# Amino acid replacements in a minibinder against a Rhizobiaceae thioesterase

The target is a thioesterase from Rhizobiaceae.

Target sequence: MTERRPTERRQAFAWFTAVSLRWNDIDIFGHVNNARYYEFFDSTVLGFLHQKELGLGRDGGAMVVVENGCRFHREIIFTDRLEMGLRVESIGTSSVRYRLAAFLNGSDEATADGHFIHVFLDAASKRPAPFPASLRAHLESIMTLPASGVAHG

Starting binder: MKLIFEAEFVAEYEDSDDWVEVRVEVYEDDDGEIYWLVKLRYSRNISAELLIKLTKNAYENIYDTVARHGWRFKRSRREF

Computed backbone of the complex, before any changes:
Amino acid sequence: MTERRPTERRQAFAWFTAVSLRWNDIDIFGHVNNARYYEFFDSTVLGFLHQKELGLGRDGGAMVVVENGCRFHREIIFTDRLEMGLRVESIGTSSVRYRLAAFLNGSDEATADGHFIHVFLDAASKRPAPFPASLRAHLESIMTLPASGVAHG
Amino acid sequence: MKLIFEAEFVAEYEDSDDWVEVRVEVYEDDDGEIYWLVKLRYSRNISAELLIKLTKNAYENIYDTVARHGWRFKRSRREF
């Protein structure tokens, strides 16, 4: 792998949520442990799904995580204000790949970024199944970057 | 990128055939930046109850493993 993926920037993301840091997230040196990012990613995606109560076990199935990857560019400390950005990078019949990034103190450049993959499982069969139409529409709503009125074409 | 750590965990309950398997890979690039990749696999007919519990257990094992190694602080090119 000879080419690095560019650090994510805020403008690439469609949905944001603030993350409250807790004392349990902090190591003895005052830094947030990187392992907590898996929880931040998961909570961010669940927060997005909770807006419509989708994929949470009530619509014939549930989303399960199958992969998570994360790069760490800068450490964060307890006094930082952490915000997570979310977009859908690609979506298939029963799977979705999200892109996530962490932003500190209003920065436009990510301090950490990565991906998260969900698969929708049918509740009865426990096998991958097509996304219900409402869930798919909700996921697609953050797939394209918002056109801020400058890109017409 | 250079693989610098890998681990596999299986989260399961006694008296159940259900499991969650987790593979953790940690890479370091030439600039010393750290990249983590976590893959999860599930037993074929995992119950909804166990899915939630076993996945949470798997994440906690990842946290414990990584915290003991402290790799982020020791391997990152952190500029302040």

All structures and binding effects described here are computed predictions, and none has been measured.

## Lys39Arg and Ser47Glu

With Lys39Arg and Ser47Glu, the binder is predicted to bind far more weakly than the starting design, which remains the baseline. Lys39, on binder strand 3, originally rests against target Glu67, while the loop residue Ser47 grazes target Lys126. The mutant cannot be placed reliably, so neither replacement can be singled out as the cause.

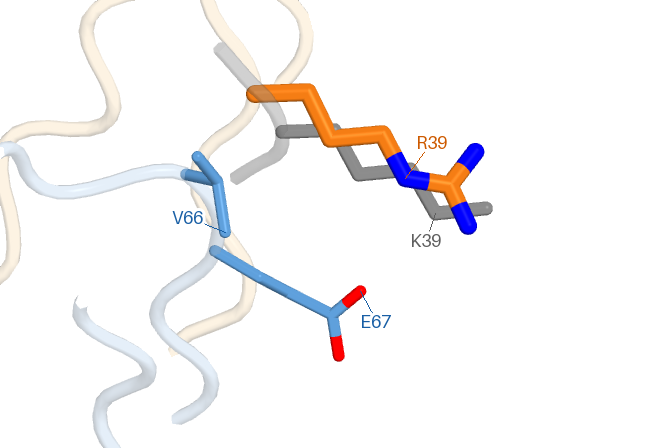
Lys39Arg overlaid on the baseline pose, with the old side chain gray, the new one orange, and target Val66 and Glu67 blue. Each close-up shows one of several predicted models, with close polar atoms joined by dashes; the text follows the consensus of the predictions, so the two can differ.

## Leu40Ala and Ala48Met

The predicted effect of Leu40Ala with Ala48Met is negative, and both are dropped. Leu40, on strand 3, contacts target Val66 and pairs with its backbone, whereas Ala48, on helix 1, has no steady partner. Alanine may leave too little side chain to support the strand pairing, but there is no dependable model of the mutant, and the methionine could also contribute.

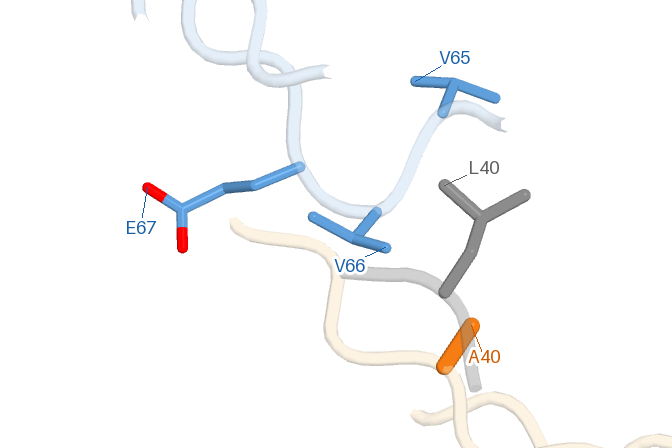
Leu40Ala overlaid on the baseline pose, beside target Val65, Val66 and Glu67.

## Phe80Leu

Phe80Leu leaves predicted binding about the same and is not kept. The binder's terminal phenylalanine only brushes target Glu75, and leucine makes no lasting contact, so probably little is at stake here. Binder Ser76 gains a contact with target Arg74, without evident benefit.

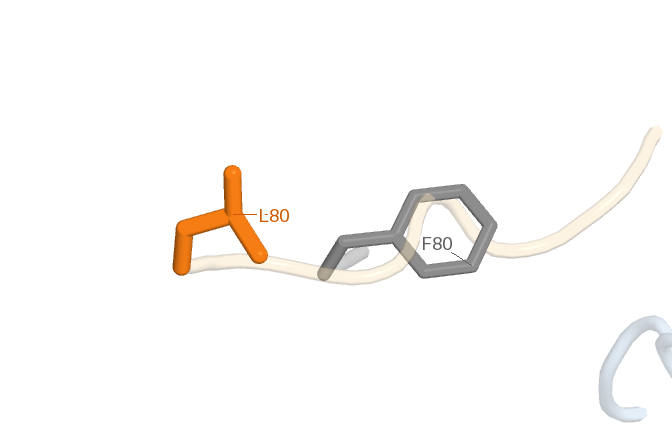
Phe80Leu, with the old binder overlaid on the new pose and no target residue near enough to draw.

## Leu37Phe and Tyr42Phe

Together, Leu37Phe and Tyr42Phe are predicted to destabilize the complex severely, so the baseline stands. Both sit on strand 3, where Leu37 meets target Glu67, and Tyr42 lies against target Val64 and Val65, hydrogen-bonding to the latter's backbone. The mutant has no trustworthy pose. Losing the tyrosine hydroxyl or crowding position 37 could each explain that.

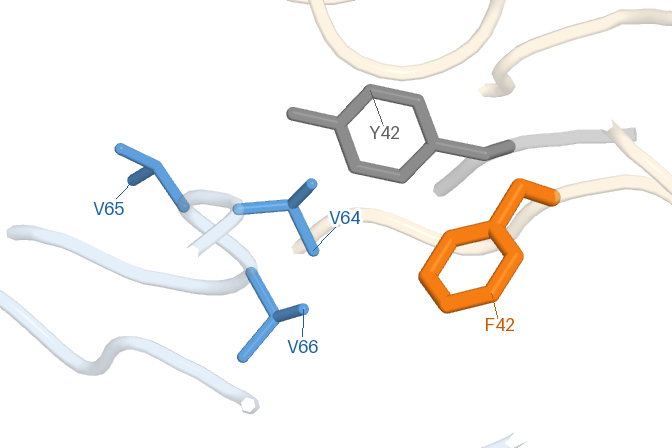
Tyr42Phe beside target Val64, Val65 and Val66.

## Glu33Asp and Phe73Trp

The mutant carrying Glu33Asp and Phe73Trp roughly matches the baseline in silico and is set aside. On strand 3, the shorter Asp33 keeps the salt bridge to target Arg4 but loses the hydrogen bond to target His73. On helix 1, position 73 trades contact with target Glu75 for a light touch on Asn34. Binder Glu60 also comes near the like-charged target Glu39.

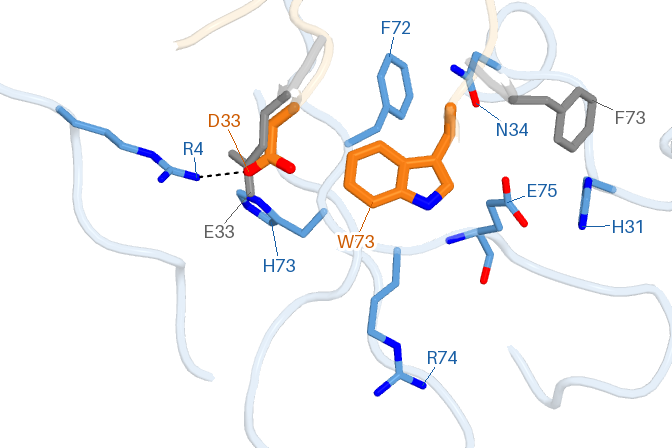
Phe73Trp and Glu33Asp among target residues including Arg4, Asn34, His73 and Glu75.

## Tyr35Leu and Arg72Ile

Tyr35Leu plus Arg72Ile has a neutral predicted effect, and neither is retained. Leucine on strand 3 preserves the contacts with target Cys70 and Arg71, losing only Gly69, which suggests the ring is dispensable. Isoleucine on helix 1 gives up a marginal contact with target Asn34.

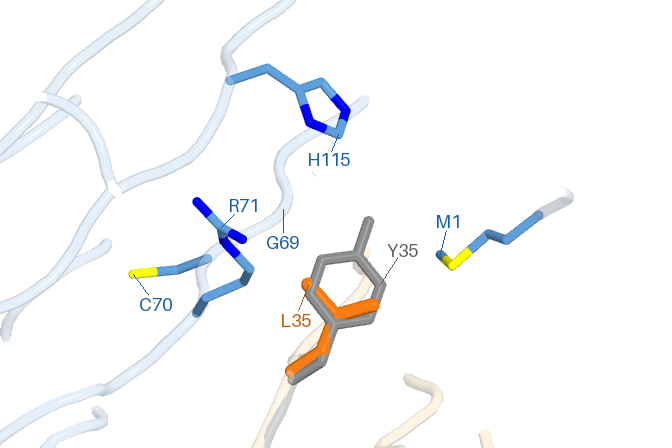
Tyr35Leu with target residues including Gly69, Cys70 and Arg71.

## Leu37Trp

Leu37Trp alone makes the modelled interface deteriorate sharply and is rejected. Leucine fits against target Glu67, while the tryptophan mutant finds no convincing placement. Since the mutant containing Phe37 also fares badly, this spot on the paired strand may lack room for an aromatic ring.

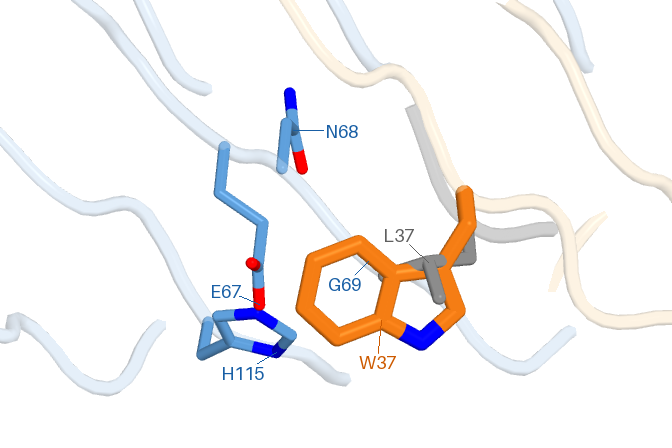
Leu37Trp overlaid on the baseline pose, near target Glu67, Asn68, Gly69 and His115.

## Ile46Met and Ala67Val

Combining Ile46Met with Ala67Val gives a mutant that underperforms badly in silico and is discarded. In the baseline, loop residue Ile46 only skims target Lys126, and Ala67 on helix 1 has no regular target partner. These sparse contacts do not explain the loss, and the mutant's pose is too uncertain to help.

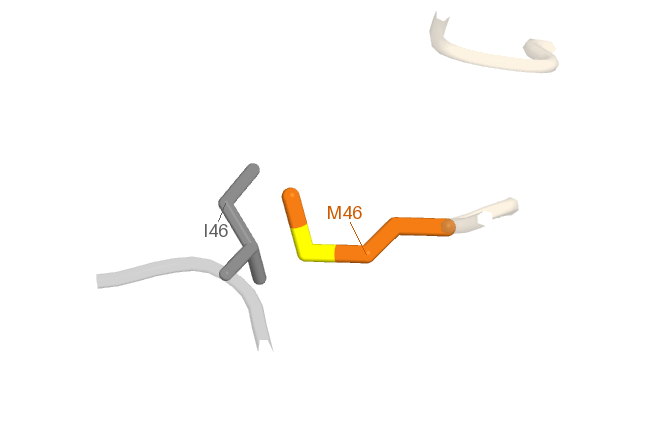
Ile46Met overlaid on the baseline pose, with no target residue near enough to draw.

## Arg78Tyr

Arg78Tyr is predicted to destabilize the complex, so arginine stays. Neither side chain holds a contact with the target from this site late in helix 1. However, binder Tyr42 loses its contacts with target Val64 and Val65, including the hydrogen bond. That loss may account for the result, though how position 78 causes it is unclear.

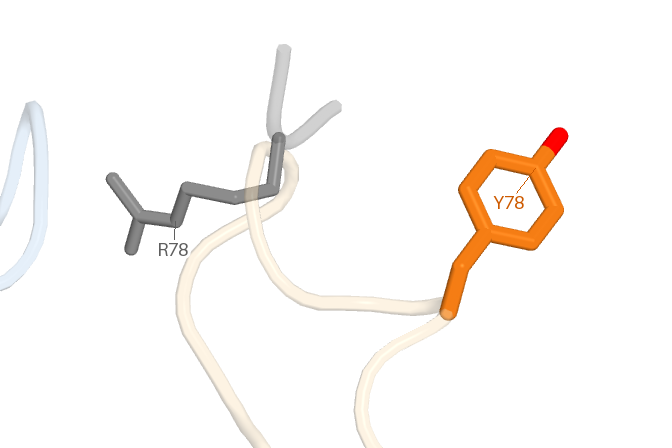
Arg78Tyr, with the old binder overlaid on the new pose and no target residue within drawing range.

## Asp29Glu and Ala48Leu

Predicted binding is essentially unchanged by Asp29Glu with Ala48Leu, and the baseline holds. On strand 2, the salt bridge from position 29 to target Arg4 fades to a glancing contact. Leu48 reaches from the helix to target Ala62, while binder Tyr42 loses its packing against target Val65. The gains and losses may cancel.

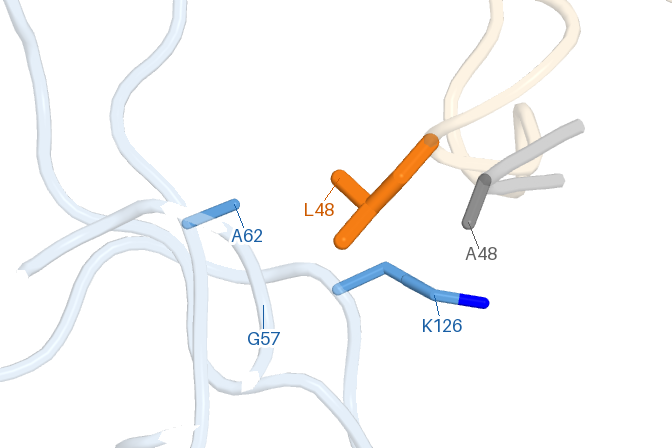
Ala48Leu near target Gly57, Ala62 and Lys126.

## Leu40Tyr

The Leu40Tyr mutant is predicted to bind more tightly and becomes the baseline. Tyrosine keeps leucine's contact and backbone pairing with target Val66, spreads across Val65, Glu67 and Asn68, and hydrogen-bonds to Asn68. A large ring with a polar tip seems to suit this partly polar stretch, consistent with the poorer showing of the mutant containing Ala40.

Elsewhere, binder Tyr59 meets target Glu39, and binder Glu60 forms a salt bridge with target Arg36 while approaching the like charge of Glu39.

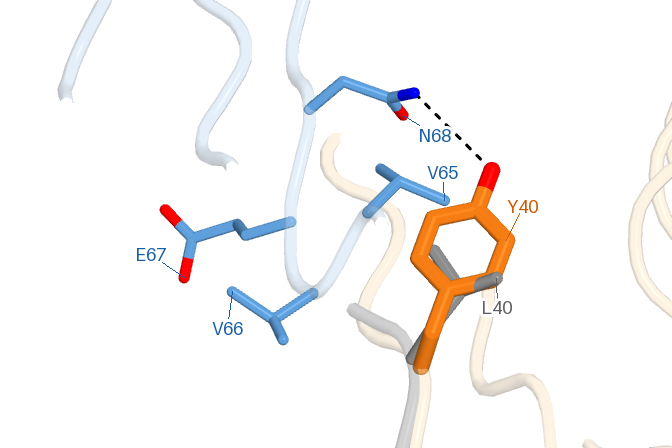
Leu40Tyr alongside target Val65, Val66, Glu67 and Asn68.

## Ile46Leu and Phe73Leu

For Ile46Leu with Phe73Leu, the predicted effect is strongly negative, and both are abandoned. In the current baseline, Ile46 brushes target Lys126 and Phe73 nestles against target Asn34 and Phe72. No reliable complex emerges for the mutant. Both mutants altering Ile46 fare badly, hinting that its branched shape supports the binder's loop, but each carries another replacement.

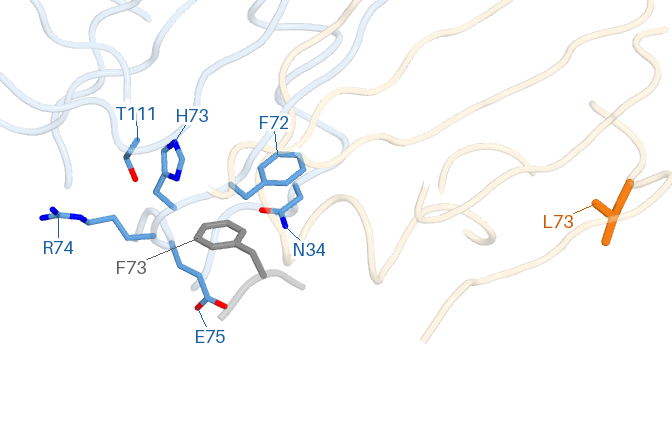
Phe73Leu overlaid on the baseline pose, with target residues including Asn34, Phe72 and Glu75.

## Phe73Tyr

Phe73Tyr makes no appreciable difference in silico and is not adopted. Tyrosine does not maintain the contacts with target Asn34 and Phe72, and binder Arg75 parts from target Glu75. As tryptophan is also tolerated here, the direct target contacts of position 73 appear to matter little.

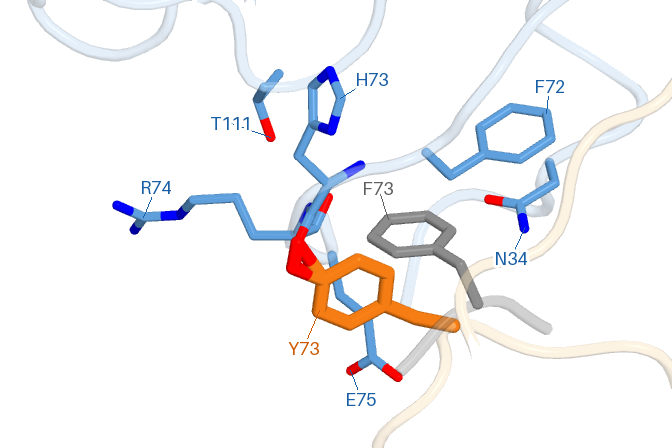
Phe73Tyr with target residues including Asn34, Phe72 and Glu75.

## Trp36His and Ala48Pro

With Trp36His and Ala48Pro, the modelled interface improves, and both join the baseline. On strand 3, histidine retains the backbone pairing with target Cys70 and the contacts with Asn34, Tyr38 and Phe72, but loses Ala35. Its side chain hydrogen-bonds to target Tyr38, where tryptophan used its backbone.

Pro48 adds a faint contact with target Ala123 to the existing one with Lys126, and may stiffen the start of helix 1. Binder Ile62 also reaches target Tyr38, while binder Arg72 loses a salt bridge to target Asp27 and binder Arg75 leaves target Glu75. Either replacement could be responsible for the gain.

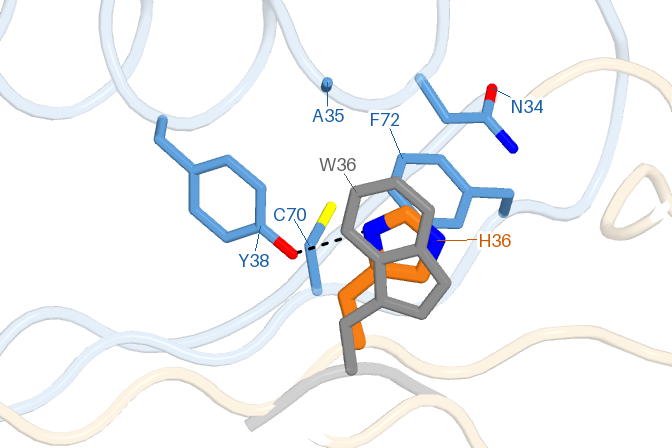
Trp36His amid target Asn34, Ala35, Tyr38, Cys70 and Phe72.

## Val38Ala and Gly70Glu

Val38Ala and Gly70Glu are jointly predicted to stabilize the complex and are carried forward. On strand 3, alanine preserves valine's contact with target Tyr38 and backbone pairing with target Asn68. On helix 1, where glycine had no steady partner, Glu70 lies against target Asn34 and hydrogen-bonds to its side chain and backbone. Binder Arg75 also gains contact with target Phe29. The new hydrogen bonds are a plausible cause, although no mutant separates the replacements.

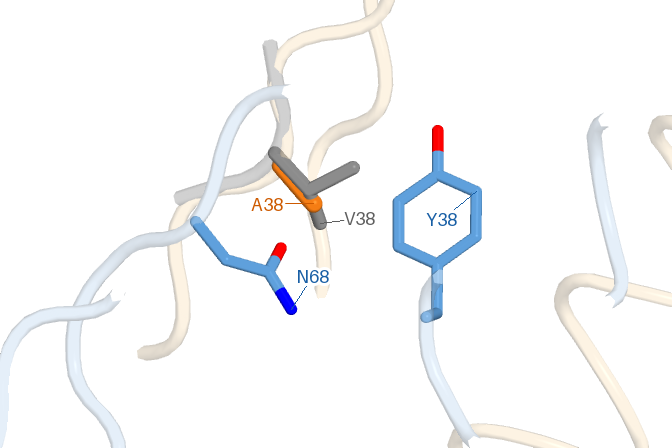
Val38Ala beside target Tyr38 and Asn68.

## Lys39Arg and Arg75Leu

After Lys39Arg and Arg75Leu, predicted binding stays about level, so neither is kept. Arg39 adds a salt bridge to the existing contact with target Glu67. On the helix, Leu75 touches target Ile28 as well as Phe29, and binder Lys74 also meets Phe29. Extra contacts evidently need not improve a design. Tolerance of Arg39 here casts suspicion on Ser47Glu in the first mutant, although the backgrounds differ.

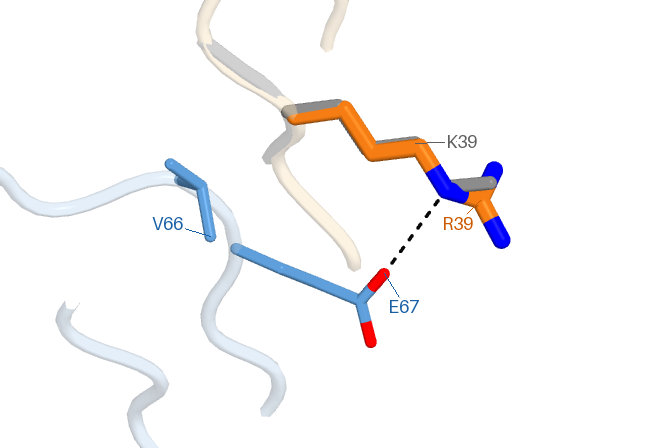
Lys39Arg next to target Val66 and Glu67.

## The resulting design and what the predictions favor

The best design carries Trp36His, Val38Ala, Leu40Tyr, Ala48Pro and Gly70Glu. It has a confidently modelled interface and is predicted to bind far more tightly than the starting binder.

Final sequence: MKLIFEAEFVAEYEDSDDWVEVRVEVYEDDDGEIYHLAKYRYSRNISPELLIKLTKNAYENIYDTVARHEWRFKRSRREF

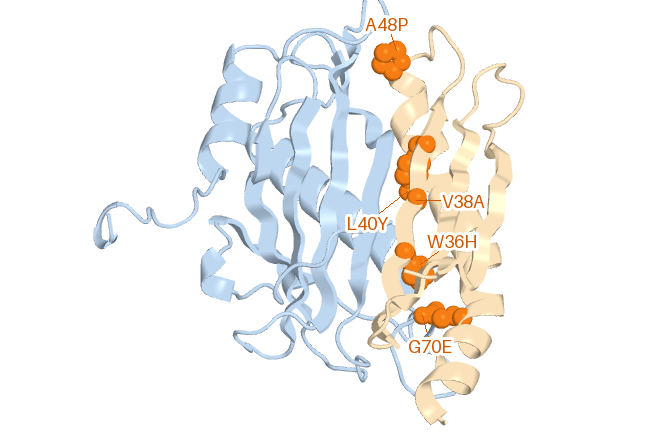
The whole final complex, with the target pale blue, the binder pale orange and the side chains that differ from the start as orange spheres.

The predictions favor a binder that pairs with the target's exposed strand, joining the backbones of binder positions 34, 36, 38 and 40 to target Phe72, Cys70, Asn68 and Val66. Along that strand, the best-supported choice is tyrosine at 40, which supplies both a broad surface and a hydrogen bond. The favored design also has a compact polar ring at 36, leucine at 37, a small side chain at 38 and tyrosine at 42, bonded to the backbone of target Val65.

The binder's helix covers the neighboring surface. Tyr59 and Ile62 meet target Tyr38, Tyr63 and Val66 meet target Ala35, and Glu70 offers a hydrogen-bond acceptor to target Asn34. At the edges, binder Asp29 and Asp31 pair with target Arg4, and Pro48 rests against target Ala123 and Lys126. Support for the replacements at 36, 38, 48 and 70 comes only from pairs.

The predictions argue against aromatic bulk at 37 and tyrosine at 78. More tentatively, they disfavor shrinking position 40, removing the hydroxyl of Tyr42, and altering the loop at Ile46 and Ser47, even though those loop residues hardly reach the target.